We start with an 80-residue helical minibinder that rests mainly its second and third helices against the target, the UPF0248 protein A7316_03630 from unclassified Candidatus Altiarchaeales.

Here is the target: MGKIDFEKEVMEKDALNRIMWDPKLNPDDFEICYADRSELKRVNFSDIRVDGDFMVMGDKIIPVHRIRKIIRKGRVVWDKRRV

And here is the starting design: GESVEELMNRLLSPHHKRYVEMQLREVNPDNSPEENLRYLRRLRRHVRRGIRRLPDLREIYRNILRVVEMAIREVERLAQ

A model of the two together, with the target as the first chain:
């Protein structure tokens, strides 16, 4: 439960790109939960710039493989550990 | 000819234009031409990957690719 349904298995960066470009999705509905050192942090998708294998958030640059969950409208739609 | 801004207005929805502008603002005249080209060529590579990985969005990605390729040509011209 909590997997993004993009019609196929999706790597982190493919999920981010689908959120960004798919006209059926509203990027403002999404939050990204990522591991930062020993903490789990959450960011609105609208506050990040996707740059290949990295998310840029102001002065922070986080590898996309650090993503743990993706949340849409308060529901987990992708969860790294449930697969 | 057509500017990058004019091309974006013609090819992209307002929503997609916003995200492309976000990506392109990393290109600026205070950077060296080589820095700007390195960034734009990396962006082009990621757009090309999107065509392969998300083929149902390929027309959107092709339009983005045309914009990025025009931006590359403009920076290359200015570096002459």
């Amino acid at each position: 439960m909590g997997k993004i349904d993009f019609e196929k298995e999706v790597m982190e960066k493919d999920a981010l790109n689908r959120i960004m470009w798919d006209p059926k999705l509203n990027p403002d509905d999404f939050e990204i939960c990522y591991a930062d050192r020993s903490e789990l942090k959450r960011v609105n998708f609208s506050d990040i710039r996707v740059d290949g294998d990295f998310m840029v958030m102001g002065d922070k640059i986080i590898p996309v493989h650090r993503i743990r969950k993706i949340i849409r409208k308060g529901r987990v739609v992708w969860d790294k550990r449930r697969v | 000819g057509e500017s990058v801004e004019e091309l974006m207005n013609r090819l992209l929805s307002p929503h997609h234009k916003r995200y492309v502008e976000m990506q392109l603002r990393e290109v600026n005249p205070d950077n060296s031409p080589e820095e700007n080209l390195r960034y734009l060529r990396r962006l082009r590579r990621h757009v090309r990957r999107g065509i392969r990985r998300l083929p149902d969005l390929r027309e959107i990605y092709r339009n983005i690719l045309r914009v990025v390729e025009m931006a590359i040509r403009e920076v290359e011209r200015l570096a002459q």

Every structure and binding outcome we will discuss is computed, with no measurement behind it.

The binder's H16, Y19, V20, L57, Y61 and I64 gather around the target's W21. Farther out lie salt bridges, including binder E26 to target R49, binder R53 to target D14, and binder D56 to target R18. We compare each mutant with the baseline, meaning the best design so far.

Binder N28 sits in a loop, with no lasting contact with the target. If we introduce N28->A, what we see is looser predicted binding, so we keep asparagine. Alanine makes no steady contact either, and the interface does not explain the loss.

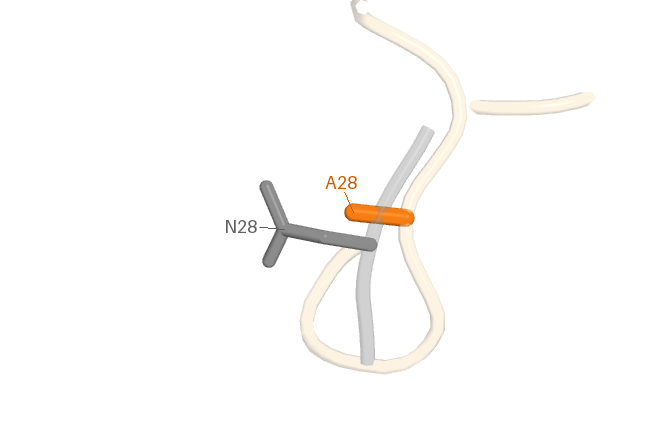
N28->A, with the old side chain gray and the new one orange; target residues, otherwise blue, are too distant to appear. The close-ups each come from a single predicted structure, whose polar contacts are dashed; the text goes by what most predictions agree on, which may be fewer bonds.

On helix 2, binder H16 lies against target W21 and hydrogen bonds to its backbone. We make the edit H16->M, and the predicted outcome is a steep decline. The mutant cannot be placed reliably on the target. A methionine side chain cannot donate that hydrogen bond, which may be what positions the helix.

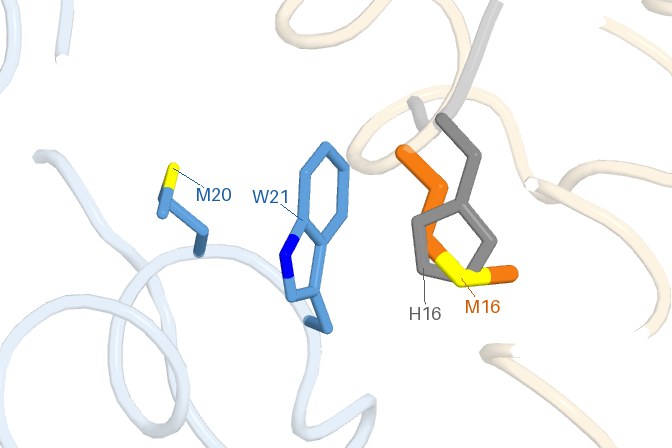
H16->M beside target M20 and W21.

Binder I64 reaches target W21 from helix 4. Here is the call for I64->V: predicted binding is up, and this becomes our baseline. Valine still touches W21. Being a carbon smaller may ease the fit, though the contacts show no difference.

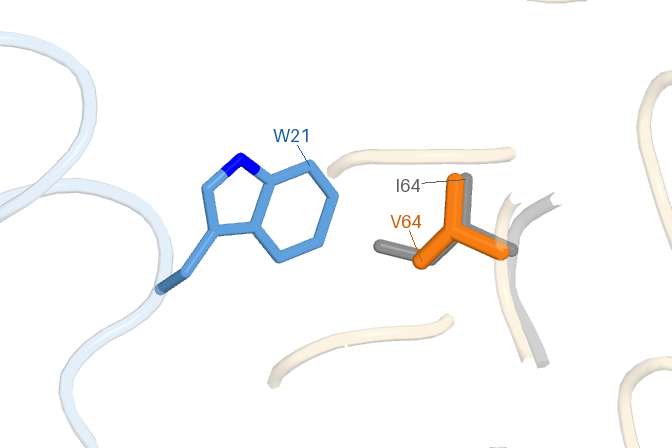
I64->V beside target W21.

On the same helix, binder Y61 also leans on target W21. Y61->W leaves the modelled hold looser than the baseline's. Tryptophan keeps W21 and adds target N17, while binder R49 stops packing against target K13. The larger ring may nudge its neighbours out of place.

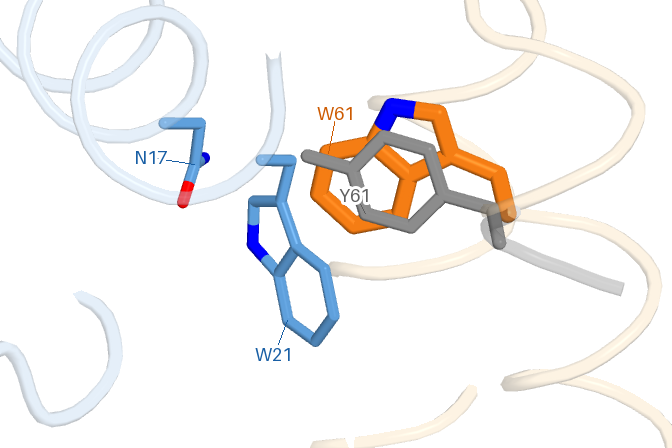
Y61->W with target N17 and W21.

Binder H46, on helix 3, rests against target G52. The computed outcome for H46->N is a gain, and we carry it forward alongside V64. Asparagine only grazes target D51 and G52, so added contact is not the explanation. Perhaps the histidine ring crowded this edge of the site.

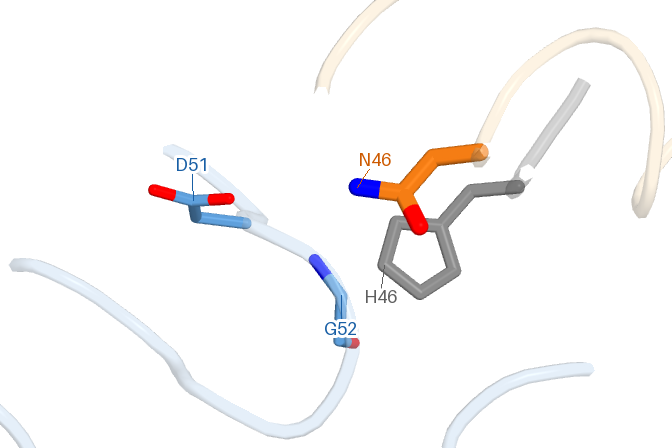
H46->N near target D51 and G52.

Back on helix 2, binder E26 lies along target R49 and forms a salt bridge with it. If we introduce E26->Y, we see far looser predicted binding. Tyrosine still touches the arginine but cannot pair with its charge. Several contacts shift elsewhere, though the missing bridge is the likeliest cause.

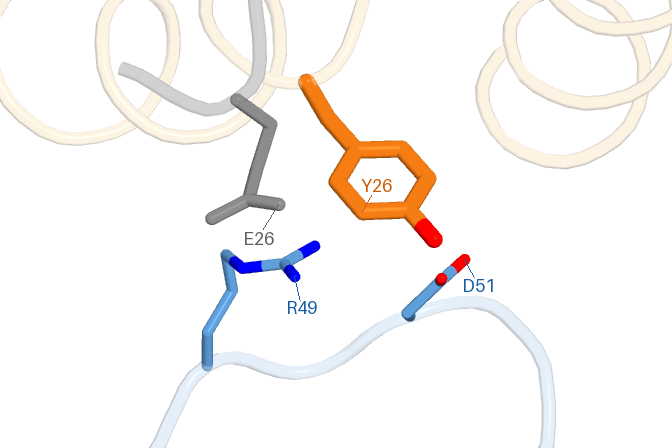
E26->Y with target R49 and D51.

A turn away, binder Q23 touches target R49 and hydrogen bonds to the backbone of target V50. We make the edit Q23->Y, and the predicted outcome is an improvement, so Y23 joins the baseline. Tyrosine preserves both interactions and also reaches target M20. Binder Y19 gains target P27 but gives up its own bond to V50, and binder I60 leaves target W21. The benefit plausibly comes from a ring that covers nonpolar methionine while carrying a polar tip.

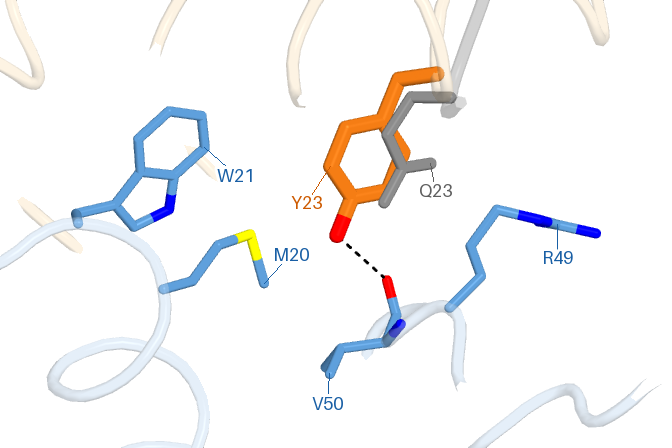
Q23->Y among target M20, W21, R49 and V50.

We return to binder H16, with its packing and backbone hydrogen bond at target W21. The call for H16->L: predicted binding is sharply down. Leucine keeps the packing without the bond. Elsewhere, binder Y61 gains a hydrogen bond to W21, and binder R49 loses its bridge to target D14. Together with methionine, this suggests that a greasy side chain cannot replace histidine's polar ring.

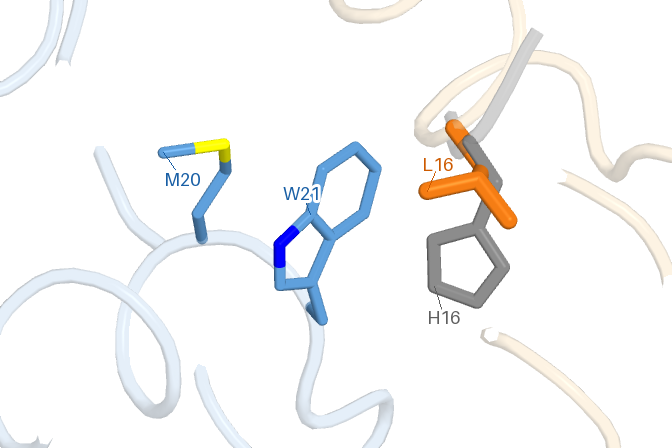
H16->L beside target M20 and W21.

Binder Y19, on helix 2, spreads over target M20, W21, P27 and F45. Y19->R leaves the modelled hold far looser. Of those partners, arginine retains only W21, and new contacts elsewhere do not compensate. A flexible, charged side chain seems poorly suited to this hydrophobic patch.

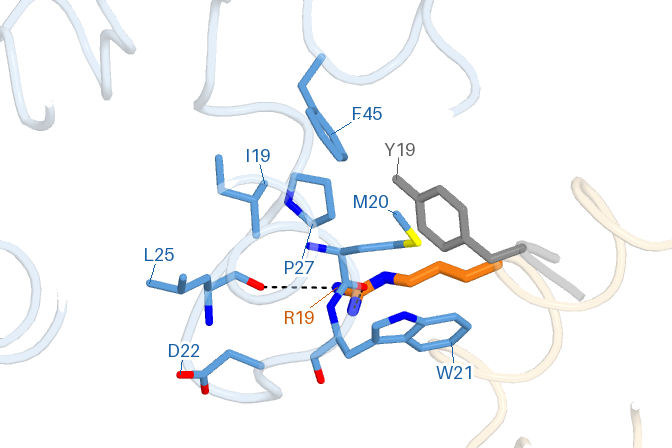
Y19->R with target residues including M20, W21, P27 and F45.

Now take binder E26 again, paired with target R49. The computed outcome for E26->V, against the baseline, is a large loss. Valine touches the arginine, the salt bridge is gone, and no other contact changes. With both a large and a small neutral replacement faring badly, charge looks like the requirement.

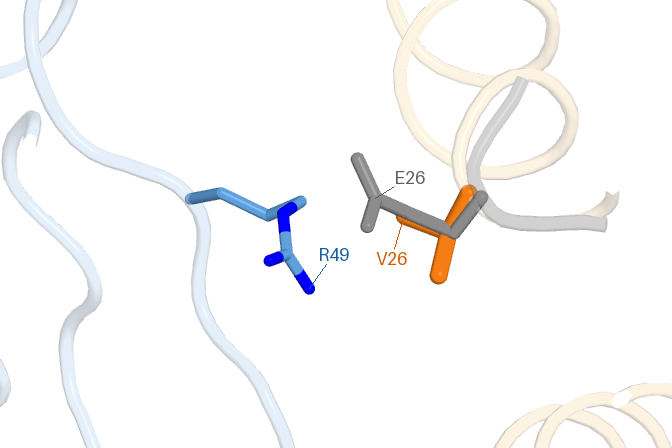
E26->V beside target R49.

Binder Y19 still covers the patch of target M20, W21, P27 and F45. If we introduce Y19->F, we see roughly steady predicted binding, and the baseline keeps tyrosine. Phenylalanine covers the same residues, while a salt bridge appears between binder R18 and target D28. The hydroxyl appears dispensable in this baseline.

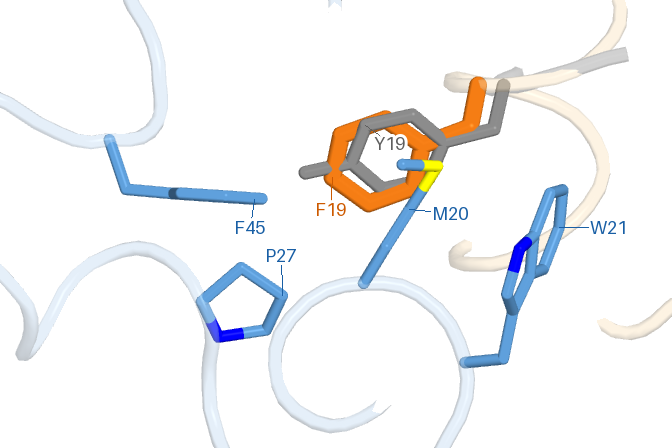
Y19->F among target M20, W21, P27 and F45.

In the loop after helix 3, binder D56 bridges to target R18, while sitting near the like charge of target D22. We make the edit D56->G, and the predicted outcome is a severe decline. No dependable bound arrangement emerges. Glycine removes the charge and makes the loop more flexible, and either could be responsible.

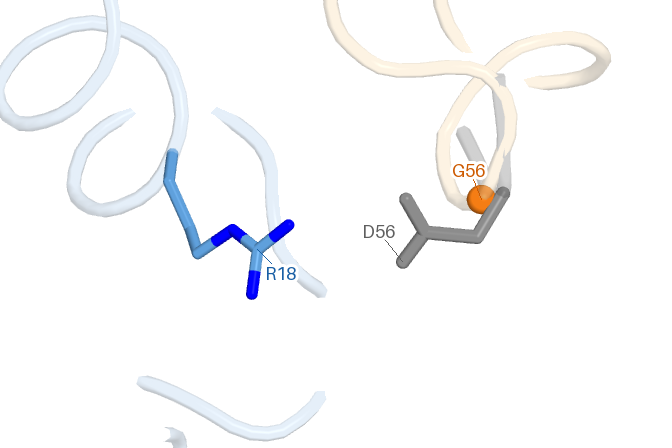
D56->G beside target R18.

Binder I60, on helix 4, sits against target P23. Here is the call for I60->W: modelled binding is far down. Tryptophan still meets P23, and binder L57 picks up target R18. These contacts do not account for the drop, although so bulky a ring may be hard to accommodate.

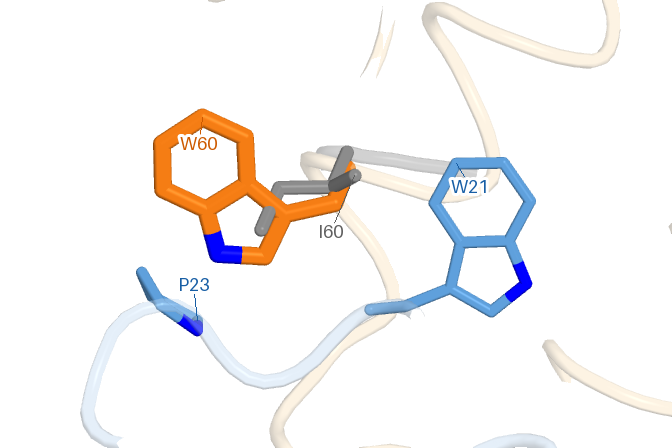
I60->W with target W21 and P23.

From helix 2, binder V20 presses on target W21. V20->Y leaves the predicted hold much looser. Despite its size, tyrosine hardly contacts W21, and a new hydrogen bond from binder N46 to target N17 does not make up for it. Probably the space suits a compact side chain and excludes the ring.

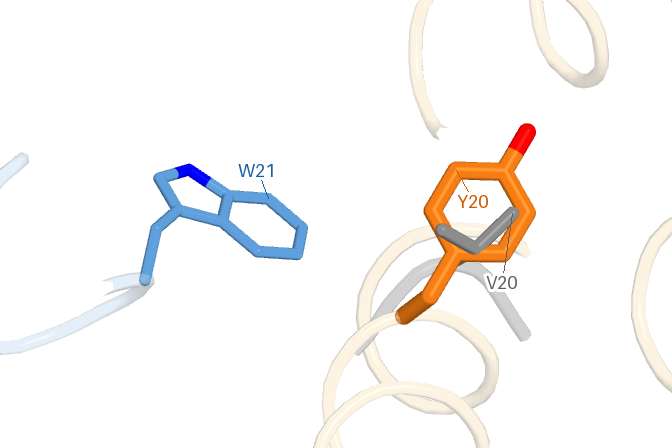
V20->Y beside target W21.

The binder's own R49, on helix 3, bridges to target D14 and lies against the positively charged target K13. The computed outcome for R49->Q is a wash, so arginine stays. Glutamine just brushes K13, which binder R53 now touches. Losing an attraction and a repulsion together may roughly cancel.

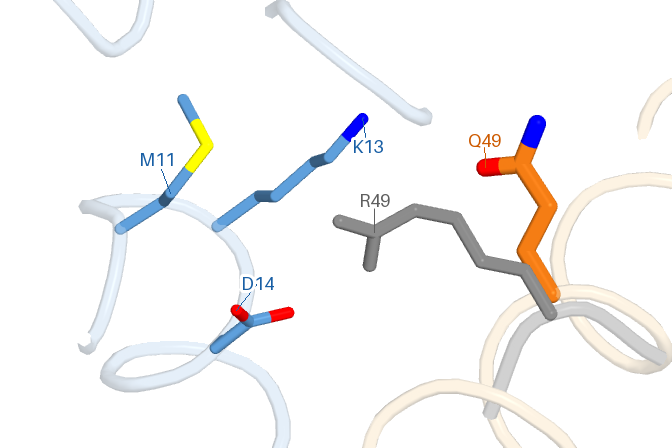
Binder R49->Q near target M11, K13 and D14.

One turn along, binder R53 both touches and bridges to target D14. If we introduce R53->F, we see much looser predicted binding. Phenylalanine scarcely reaches the aspartate and has no charge to offer it. We can infer that R53 is the more important of the arginines facing D14.

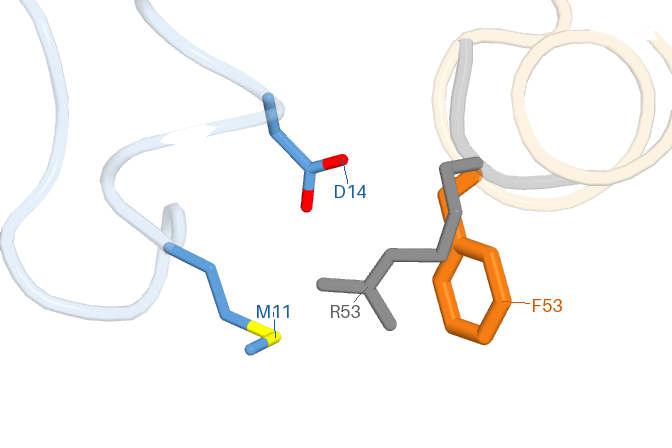
R53->F near target M11 and D14.

Binder H15, early in helix 2, touches target P27 and hydrogen bonds to the backbone of target M20. We make the edit H15->R, and the prediction is essentially no change, so histidine stays. Arginine keeps those contacts and adds bonds to the backbones of target I19, D22 and L25, while binder Y19 loses P27. That loss, or the cost of pinning down a long side chain, may offset the extra bonds.

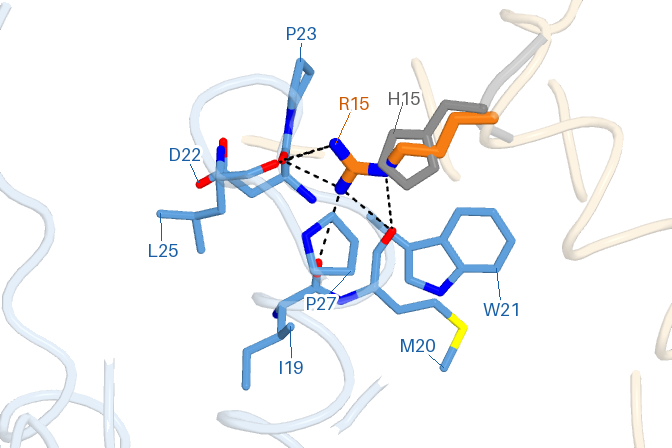
H15->R with target residues including I19, M20, D22, L25 and P27.

Consider binder Y19 again, on target M20, W21, P27 and F45. The call for Y19->L: predicted binding is about flat, and the baseline stands. Leucine holds only M20 and W21, and binder H15 slips off P27. Set beside phenylalanine and arginine, this suggests that nonpolar cover of M20 and W21 matters more than aromaticity.

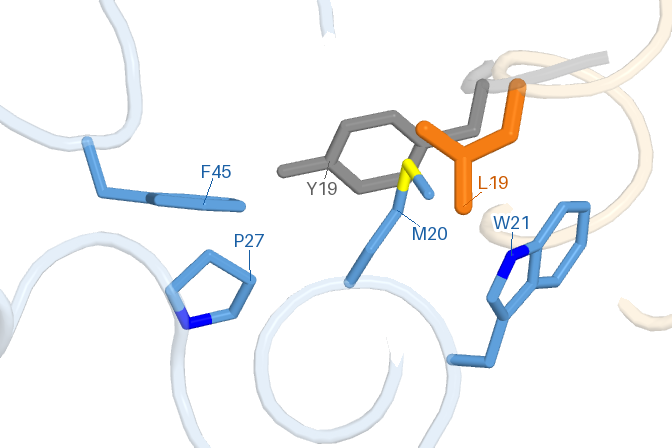
Y19->L among target M20, W21, P27 and F45.

On helix 4, binder Y61 still rests against target W21. Y61->F leaves the modelled hold about as it was, and we keep tyrosine. Phenylalanine touches target N17 and W21, with some reshuffling of contacts elsewhere. Tryptophan reached the same residues and did worse, so ring size seems to matter more than the hydroxyl.

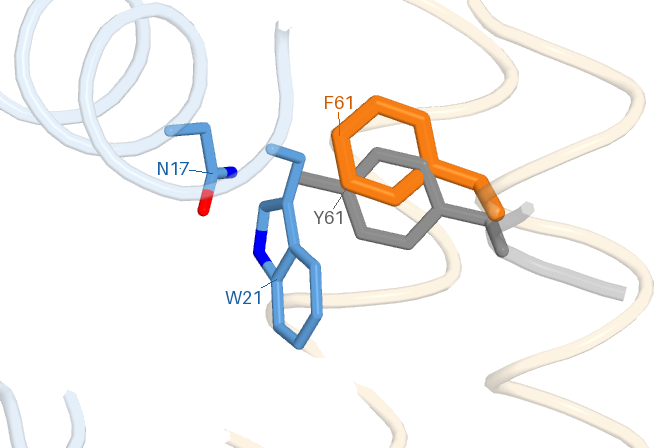
Y61->F with target N17 and W21.

The best design overall therefore carries I64->V, H46->N and Q23->Y. Its predicted binding is far better than the starting design's, and its interface is modelled with confidence.

Here is its sequence: GESVEELMNRLLSPHHKRYVEMYLREVNPDNSPEENLRYLRRLRRNVRRGIRRLPDLREIYRNVLRVVEMAIREVERLAQ

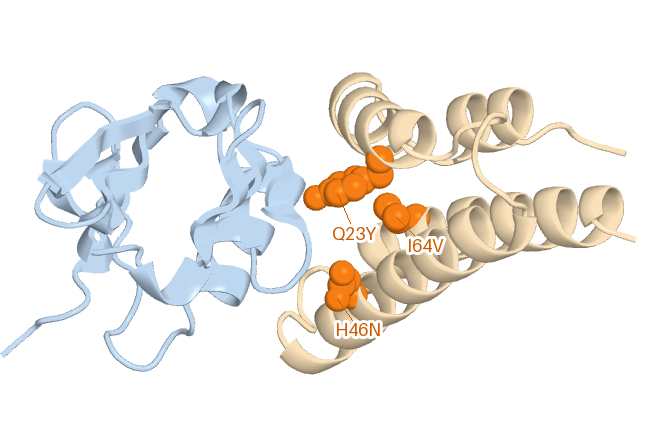
The final complex, with the target pale blue, the binder pale orange and the side chains that differ from the start as orange spheres.

So what does this target want? The predictions favor a close, uncrowded fit around its W21: histidine at binder position 16 to bond with the backbone, compact valines at 20 and 64, and tyrosine or phenylalanine at 61. Over target M20, they favor tyrosine, phenylalanine or leucine at binder position 19, and a tyrosine at 23 that also bonds to the backbone of target V50. Near target G52, they prefer asparagine to histidine at binder position 46.

Around that center, they favor matched charges: binder E26 for target R49, binder R53 for target D14, and binder D56 for target R18. Binder positions 15 and 49 look more forgiving. The edits to avoid, by these predictions, are those that remove the charge at 26, 53 or 56, make 16 nonpolar, put arginine at 19, or bring in bulkier rings at 20, 60 or 61.